The binder covered a largely helical surface of a bacterial addiction module antidote protein, where a hydrophobic patch lay between acidic side chains and an extended N-terminal segment.

Target sequence: MTKKASRPFDKTSKELLENPKVAAMYLEEILEDGDMELFTAALKDVADARVGSMTSLSKKTHLNREQLYKTLSKKGNPRLETLAKVLHAVGLRISVTPEATV

Starting minibinder sequence: MIVTKEVVELLLVSLMKYAKKHKKPPEVDVIPGDEPMINIFMKDKKGRDRALSLELYKIDTLQEAINMIKNFVENN

In silico complex, binder last:
């Protein structure tokens, strides 16, 4: 019988989030719950995986580091424009789709 | 249920969401093949080793599997 090898999920998570399709699914699942605090923290995880540093993210978004720390904190309440810039920097974009029952 | 790459990715994304919410990192073993499984390991509140075996070939729906992940993480 082949011995099963478990691994720490933090490493698995980072590898998964390098894929933009998976990063999008992750953020979408959290938005579906309406948990904005978790969403901004999760967006930080995505940015860490796909960009690597706040310095690089600041350059890509043209936002200063203070704005980024606030935006990506659990207590962040980013403006939509700011969120769009961060999402574009990690290779994602915002879209709106109709709900099936509305 | 029919087990695709996308199903496995969504289940791992669900695990990622709940693990982040509870700040208790699990360990994972994804077993491909004819009887695909995802084994999830974490410590409970008393520090005891706990495991969930998602036998995907026996689970009827994606939502059932997601609920199993949610309950496992929330109860440990």
């Amino acid at each position: 019988m082949t011995k099963k090898a478990s691994r720490p999920f933090d490493k698995t998570s980072k590898e998964l989030l390098e894929n933009p399709k998976v990063a999008a699914m992750y953020l979408e699942e959290i938005l579906e719950d309406g948990d904005m605090e978790l969403f901004t923290a999760a967006l930080k995880d995505v940015a860490d995986a796909r960009v690597g540093s706040m310095t690089s993210l600041s350059k890509k978004t043209h936002l200063n580091r203070e704005q980024l720390y606030k935006t990506l904190s659990k207590k962040g309440n980013p403006r939509l424009e700011t969120l769009a810039k961060v999402l574009h920097a990690v290779g994602l974009r915002i879209s709106v789709t109709p709900e099936a029952t509305v | 249920m029919i087990v695709t790459k996308e199903v496995v990715e969504l289940l791992l994304v669900s695990l990622m969401k709940y693990a982040k919410k509870h700040k208790k990192p699990p360990e994972v073993d994804v077993i491909p093949g004819d009887e695909p499984m995802i084994n999830i390991f974490m410590k409970d509140k008393k520090g005891r080793d706990r495991a969930l075996s998602l036998e995907l070939y026996k689970i009827d729906t994606l939502q059932e599997a997601i609920n199993m992940i949610k309950n496992f993480v929330e109860n440990n």

The binder's first helix lay across target Phe9, Leu16 and Tyr26 and reached the acidic Glu29, Asp33 and Asp45, while its first strand ran alongside target Ala5 to Phe9. All structures and effects on binding were computed, not measured. Each variant was made from, and compared with, the best design so far, called the reference.

## Variant 1: p.Met16Glu

Binder Met16, in the first helix, nestled among target Phe9, Ser13, Leu16, Leu17 and Tyr26. In the presence of p.Met16Glu, predicted binding was greatly diminished. The binder adopted a different pose, with the glutamate hydrogen-bonded to target Ser13. This mostly hydrophobic pocket probably could not compensate for burying a charge.

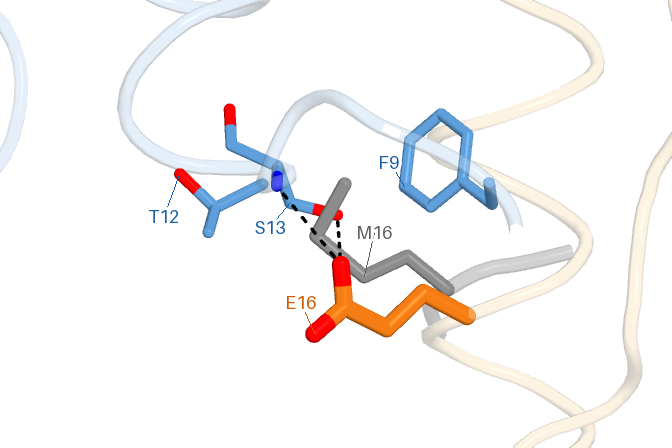
p.Met16Glu (old side chain gray, new orange) near target Phe9, Thr12 and Ser13 (blue), with the old binder overlaid on the new pose. Here and below, any dashes link polar atoms that lie close in one sampled model; the discussion ignores those that don't recur across predictions.

## Variant 2: p.Leu15Ala + p.Asn39Asp

Binder Leu15 rested against target Phe9, while Asn39, in the second strand, had no steady partner. In the modelled complex, this variant bound far less favorably than the reference. No reliable pose emerged. Shortening the leucine may have uncovered Phe9, although the added charge could also have contributed.

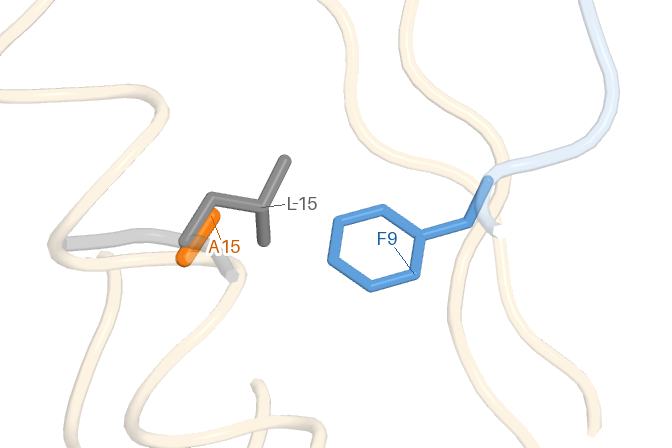
p.Leu15Ala beside target Phe9.

## Variant 3: p.Glu27Tyr

Binder Glu27, in the first strand, hydrogen-bonded to target Ser6 and lay against Arg7 and Pro8. The prediction marked p.Glu27Tyr as probably a better binder, and it became the reference. Tyrosine kept the Arg7 and Pro8 contacts without the hydrogen bond, suggesting that a broad ring suited this stretch better than a carboxylate.

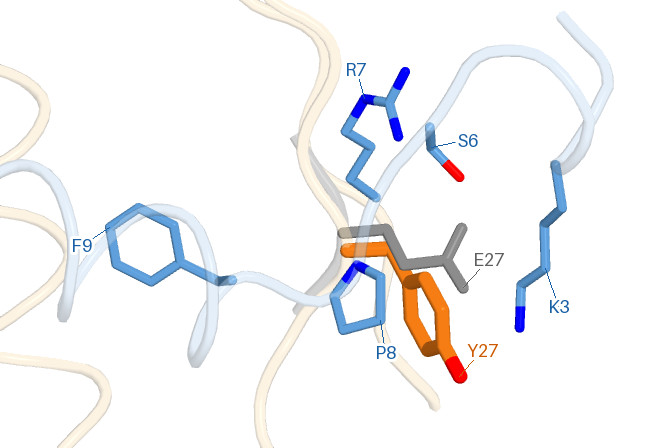
p.Glu27Tyr with target Ser6, Arg7 and Pro8.

## Variant 4: p.Leu15His + p.Pro25Asn

Binder Leu15 contacted target Phe9, whereas the loop residue Pro25 made no lasting contact. Relative to the reference, these changes were predicted to disfavor complex formation. His15 only grazed target Leu16, the pose shifted, and binder Pro26 lost its backbone hydrogen bond to target Phe9. The more polar histidine may have unsettled this region, though its effect was not isolated.

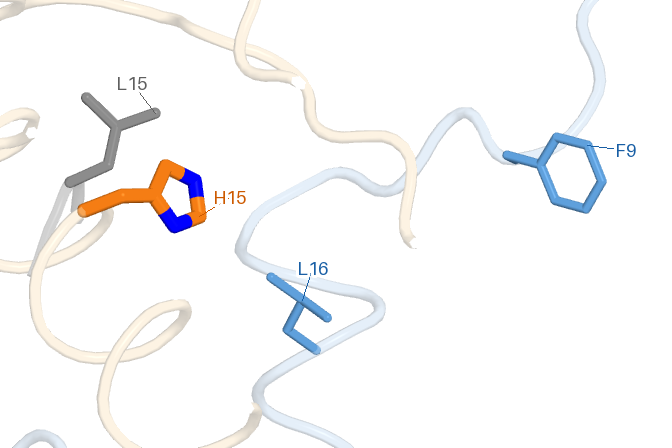
p.Leu15His with target Phe9 and Leu16.

## Variant 5: p.Leu10Lys

Binder Leu10, in the first helix, leaned on target Met25. With p.Leu10Lys, predicted binding appeared essentially unaffected, and the change was not kept. Lysine preserved that contact and added a salt bridge to target Glu29, perhaps gaining no more than it cost to strip water from both charges.

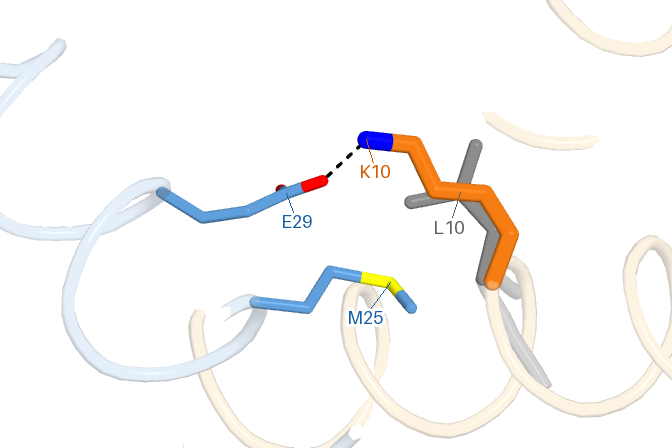
p.Leu10Lys with target Met25 and Glu29.

## Variant 6: p.Lys17Ile + p.Lys20His

Both helical binder lysines formed salt bridges, Lys17 with target Glu29 and Asp33, and Lys20 with target Asp45. The modelled variant bound less favorably than the reference. Ile17 met target Tyr26, Glu29 and Ile30, and His20 hydrogen-bonded to Asp45, but the salt bridges were gone. These acidic residues probably preferred positively charged partners.

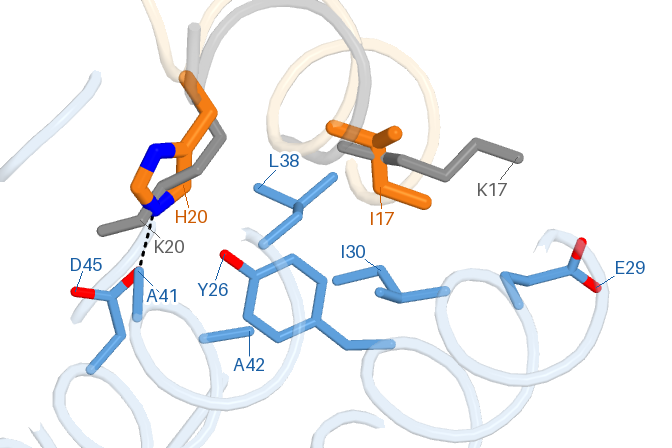
p.Lys17Ile + p.Lys20His with target Tyr26, Glu29, Ile30, Leu38 and Asp45.

## Variant 7: p.Lys17Met + p.Lys21Val

Binder Lys17 paired with target Glu29 and Asp33, and Lys21, a helical turn further on, touched target Leu38. The calculations marked this variant as probably a much worse binder. In a shifted pose, Met17 reached target Tyr26, Ile30 and Leu38, while Val21 had no steady partner. Hydrophobic contact apparently could not replace the lysines' charge and reach.

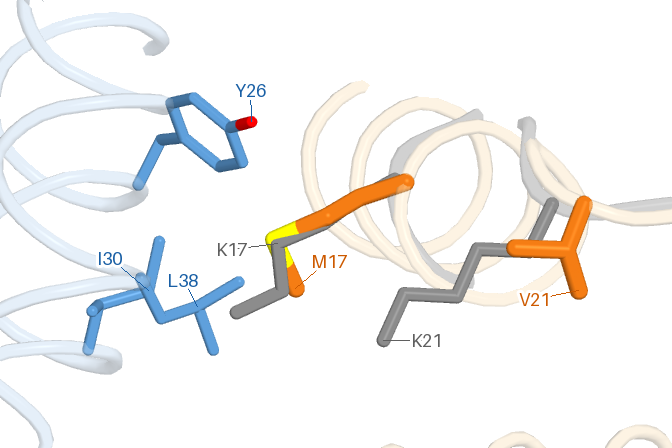
p.Lys17Met + p.Lys21Val near target Tyr26, Ile30 and Leu38, with the old binder overlaid on the new pose.

## Variant 8: p.Lys17Gly + p.Asp29Arg

Besides its salt bridges, binder Lys17 contacted target Ile30; binder Asp29 lay against target Ala5 and Ser6. Compared with the reference, the pair was predicted to strongly disfavor complex formation. The binder moved, leaving Gly17 brushing target Tyr26 and Arg29 against Ser6. Glycine removed the salt bridges and may have loosened the helix, but the arginine's share remained unknown.

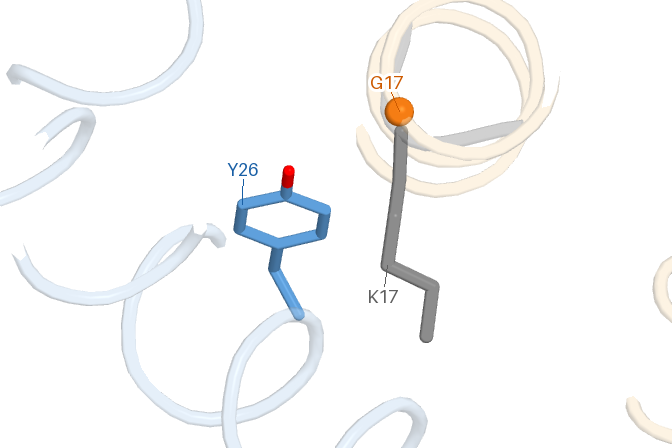
p.Lys17Gly near target Tyr26, with the old binder overlaid on the new pose.

## Variant 9: p.Leu15Arg + p.Asn39Phe

Binder Leu15 sat against target Phe9, and Asn39 only skimmed target Met1. With both changes present, predicted binding fell sharply. The binder could not be placed reliably. As with alanine and histidine, losing leucine beside Phe9 was a plausible cause, though position 15 never changed alone.

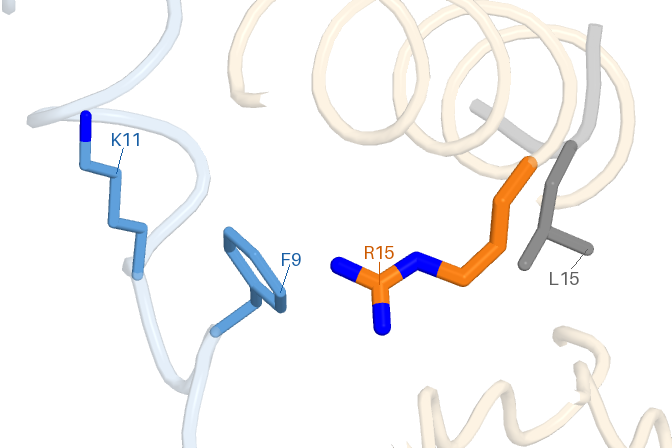
p.Leu15Arg with target Phe9 and Lys11.

## Variant 10: p.Val28Asp + p.Phe41Ile

Binder Val28 shared a backbone hydrogen bond with target Arg7 and touched Phe9, while Phe41, in the second strand, contacted target Met1 and Ser6. In the computed complex, this variant bound far less favorably than the reference. No dependable pose was found. A charge beside Phe9 may have disrupted the strand pairing, with an unknown contribution from the isoleucine.

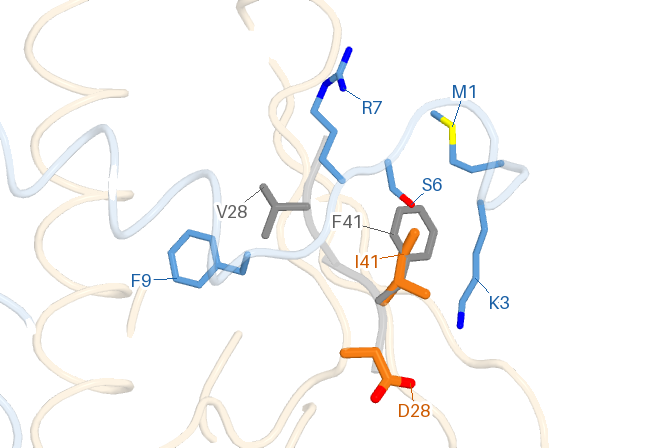
p.Val28Asp + p.Phe41Ile overlaid on the earlier design's pose, near target Met1, Ser6, Arg7 and Phe9.

## Variant 11: p.Glu9Gly + p.Lys21Arg

Binder Glu9 lightly brushed target Asn19 and Val22, and Lys21 rested on target Leu38. By prediction, this was probably a far worse binder. Gly9 made no steady contact, yet Arg21 retained Leu38 and gained a salt bridge to target Asp33. The contacts did not explain the decline; glycine may have destabilized the helix.

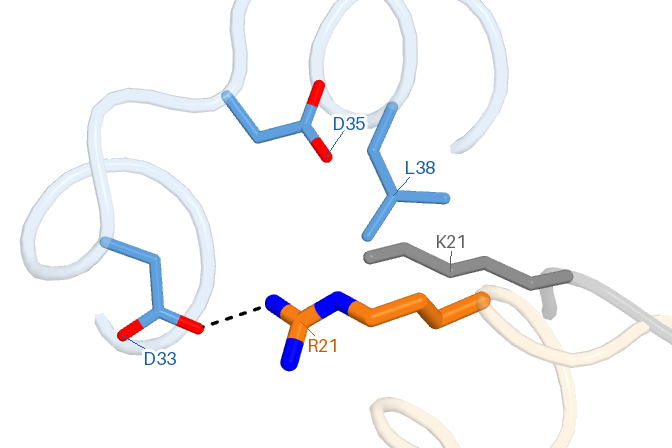
p.Lys21Arg with target Asp33, Asp35 and Leu38.

## Variant 12: p.Ser14Val + p.Phe41Ser

Binder Ser14, in the first helix, had no regular target partner, while Phe41 touched target Met1 and Ser6. Relative to the reference, the changes were predicted to favor complex formation, and both were carried forward. Ser41 hydrogen-bonded to the backbone of target Ala5, and Val14 stayed off the interface. Either the new bond or better packing within the binder could have helped.

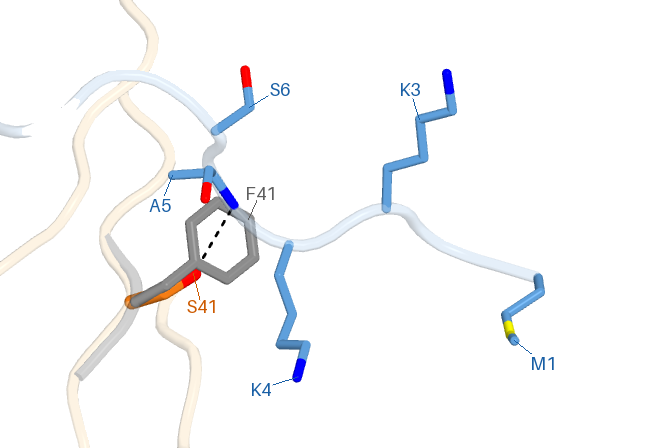
p.Phe41Ser with target Met1, Ala5 and Ser6.

## Variant 13: p.Ala19Val + p.Pro25Lys

Neither binder Ala19, late in the first helix, nor Pro25, in the following loop, contacted the target steadily. With both changes, predicted binding was enhanced, making this variant the reference. Val19 reached target Phe9, and Lys25 formed a salt bridge with target Asp10. Either or both of these additions may have accounted for the gain.

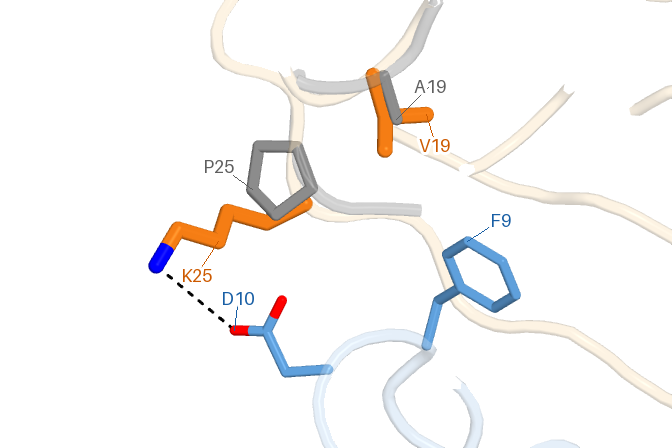
p.Ala19Val + p.Pro25Lys with target Phe9 and Asp10.

## Variant 14: p.Leu10Met + p.Asp29Leu

Binder Leu10 touched target Met25, and binder Asp29 touched target Ser6. The modelled variant bound about as favorably as the reference, which was retained. Both contacts persisted, and Leu29 also reached target Lys4, suggesting that these peripheral positions tolerated some variation.

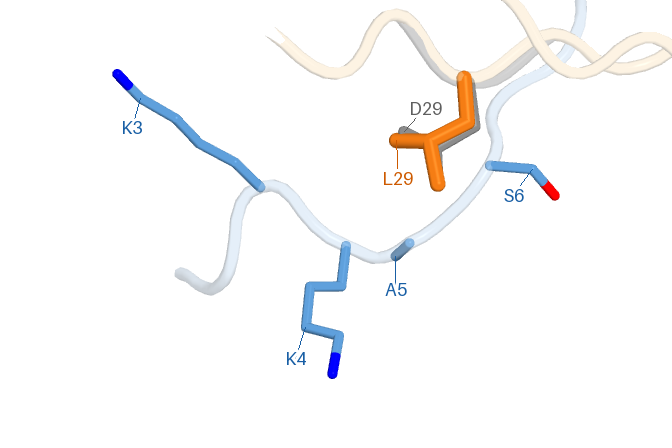
p.Asp29Leu with target Lys4, Ala5 and Ser6.

## Variant 15: p.Val28Leu

Binder Val28 paired with the backbone of target Arg7 and contacted Phe9. The prediction marked p.Val28Leu as probably neutral, and it was not adopted. Leucine kept both interactions and also touched target Thr12. The site apparently accepted a larger hydrophobic side chain without rewarding it.

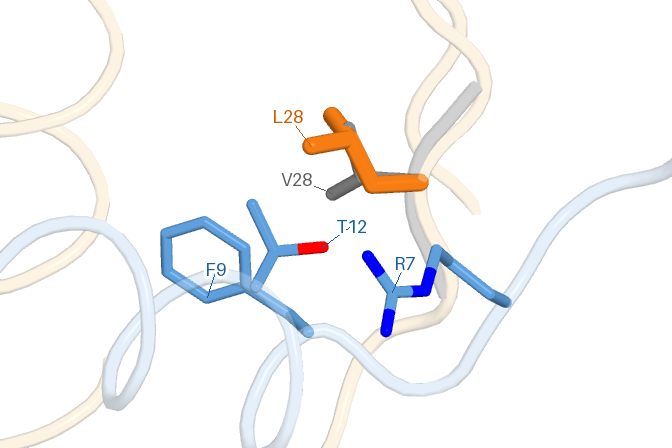
p.Val28Leu with target Arg7, Phe9 and Thr12.

## Variant 16: p.Lys21Trp + p.Val28Glu

Binder Lys21 lay on target Leu38, while Val28 engaged target Arg7 and Phe9. Against the reference, these changes were predicted to strongly disfavor complex formation. The pose was uncertain. Like aspartate before it, glutamate probably suited the Phe9 neighborhood poorly, although the bulky tryptophan could also have interfered.

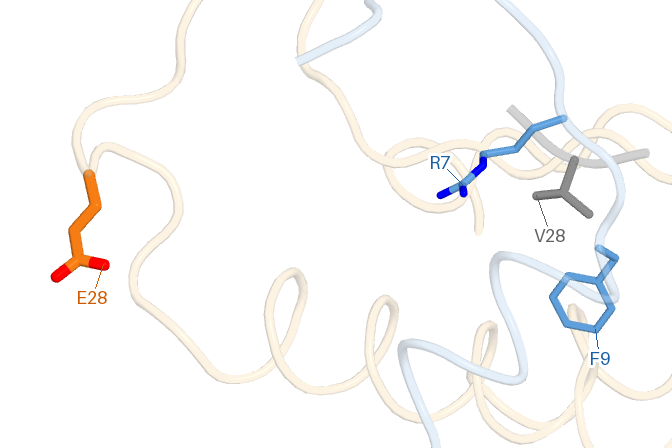
p.Val28Glu overlaid on the earlier design's pose, near target Arg7 and Phe9.

## The final design

The best design was variant 13, carrying p.Ser14Val + p.Ala19Val + p.Pro25Lys + p.Glu27Tyr + p.Phe41Ser. Its predicted binding was far better than that of the start, and its interface was confidently modelled.

Final sequence: MIVTKEVVELLLVVLMKYVKKHKKKPYVDVIPGDEPMINISMKDKKGRDRALSLELYKIDTLQEAINMIKNFVENN

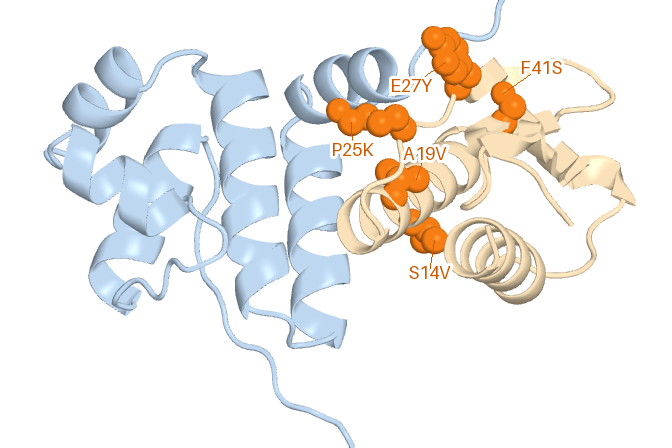
The final complex, with the target pale blue, the binder pale orange and side chains differing from the start as orange spheres.

## What the predictions favored

The predictions favored hydrophobic cover for target Phe9, supplied by binder Leu15, Met16, Val19 and valine or leucine at position 28. Alongside it, binder Pro26 and Val28 formed backbone hydrogen bonds to the target, and tyrosine was preferred to glutamate at position 27.

Around this core, the best design matched target acids with binder lysines: Lys17 with Glu29 and Asp33, Lys20 with Asp45, and Lys25 with Asp10. It also kept binder Lys21 against target Leu38 and placed a small hydrogen-bonding residue at position 41. Binder Val14 and Ser41, like Val19 and Lys25, were supported only as a pair.

The predictions argued most directly against glutamate at binder position 16. Combined changes also cautioned against acids at position 28, small or polar residues at 15, loss of the helical lysines, and glycine in the first helix. An extra contact, even a salt bridge, did not by itself ensure better predicted binding.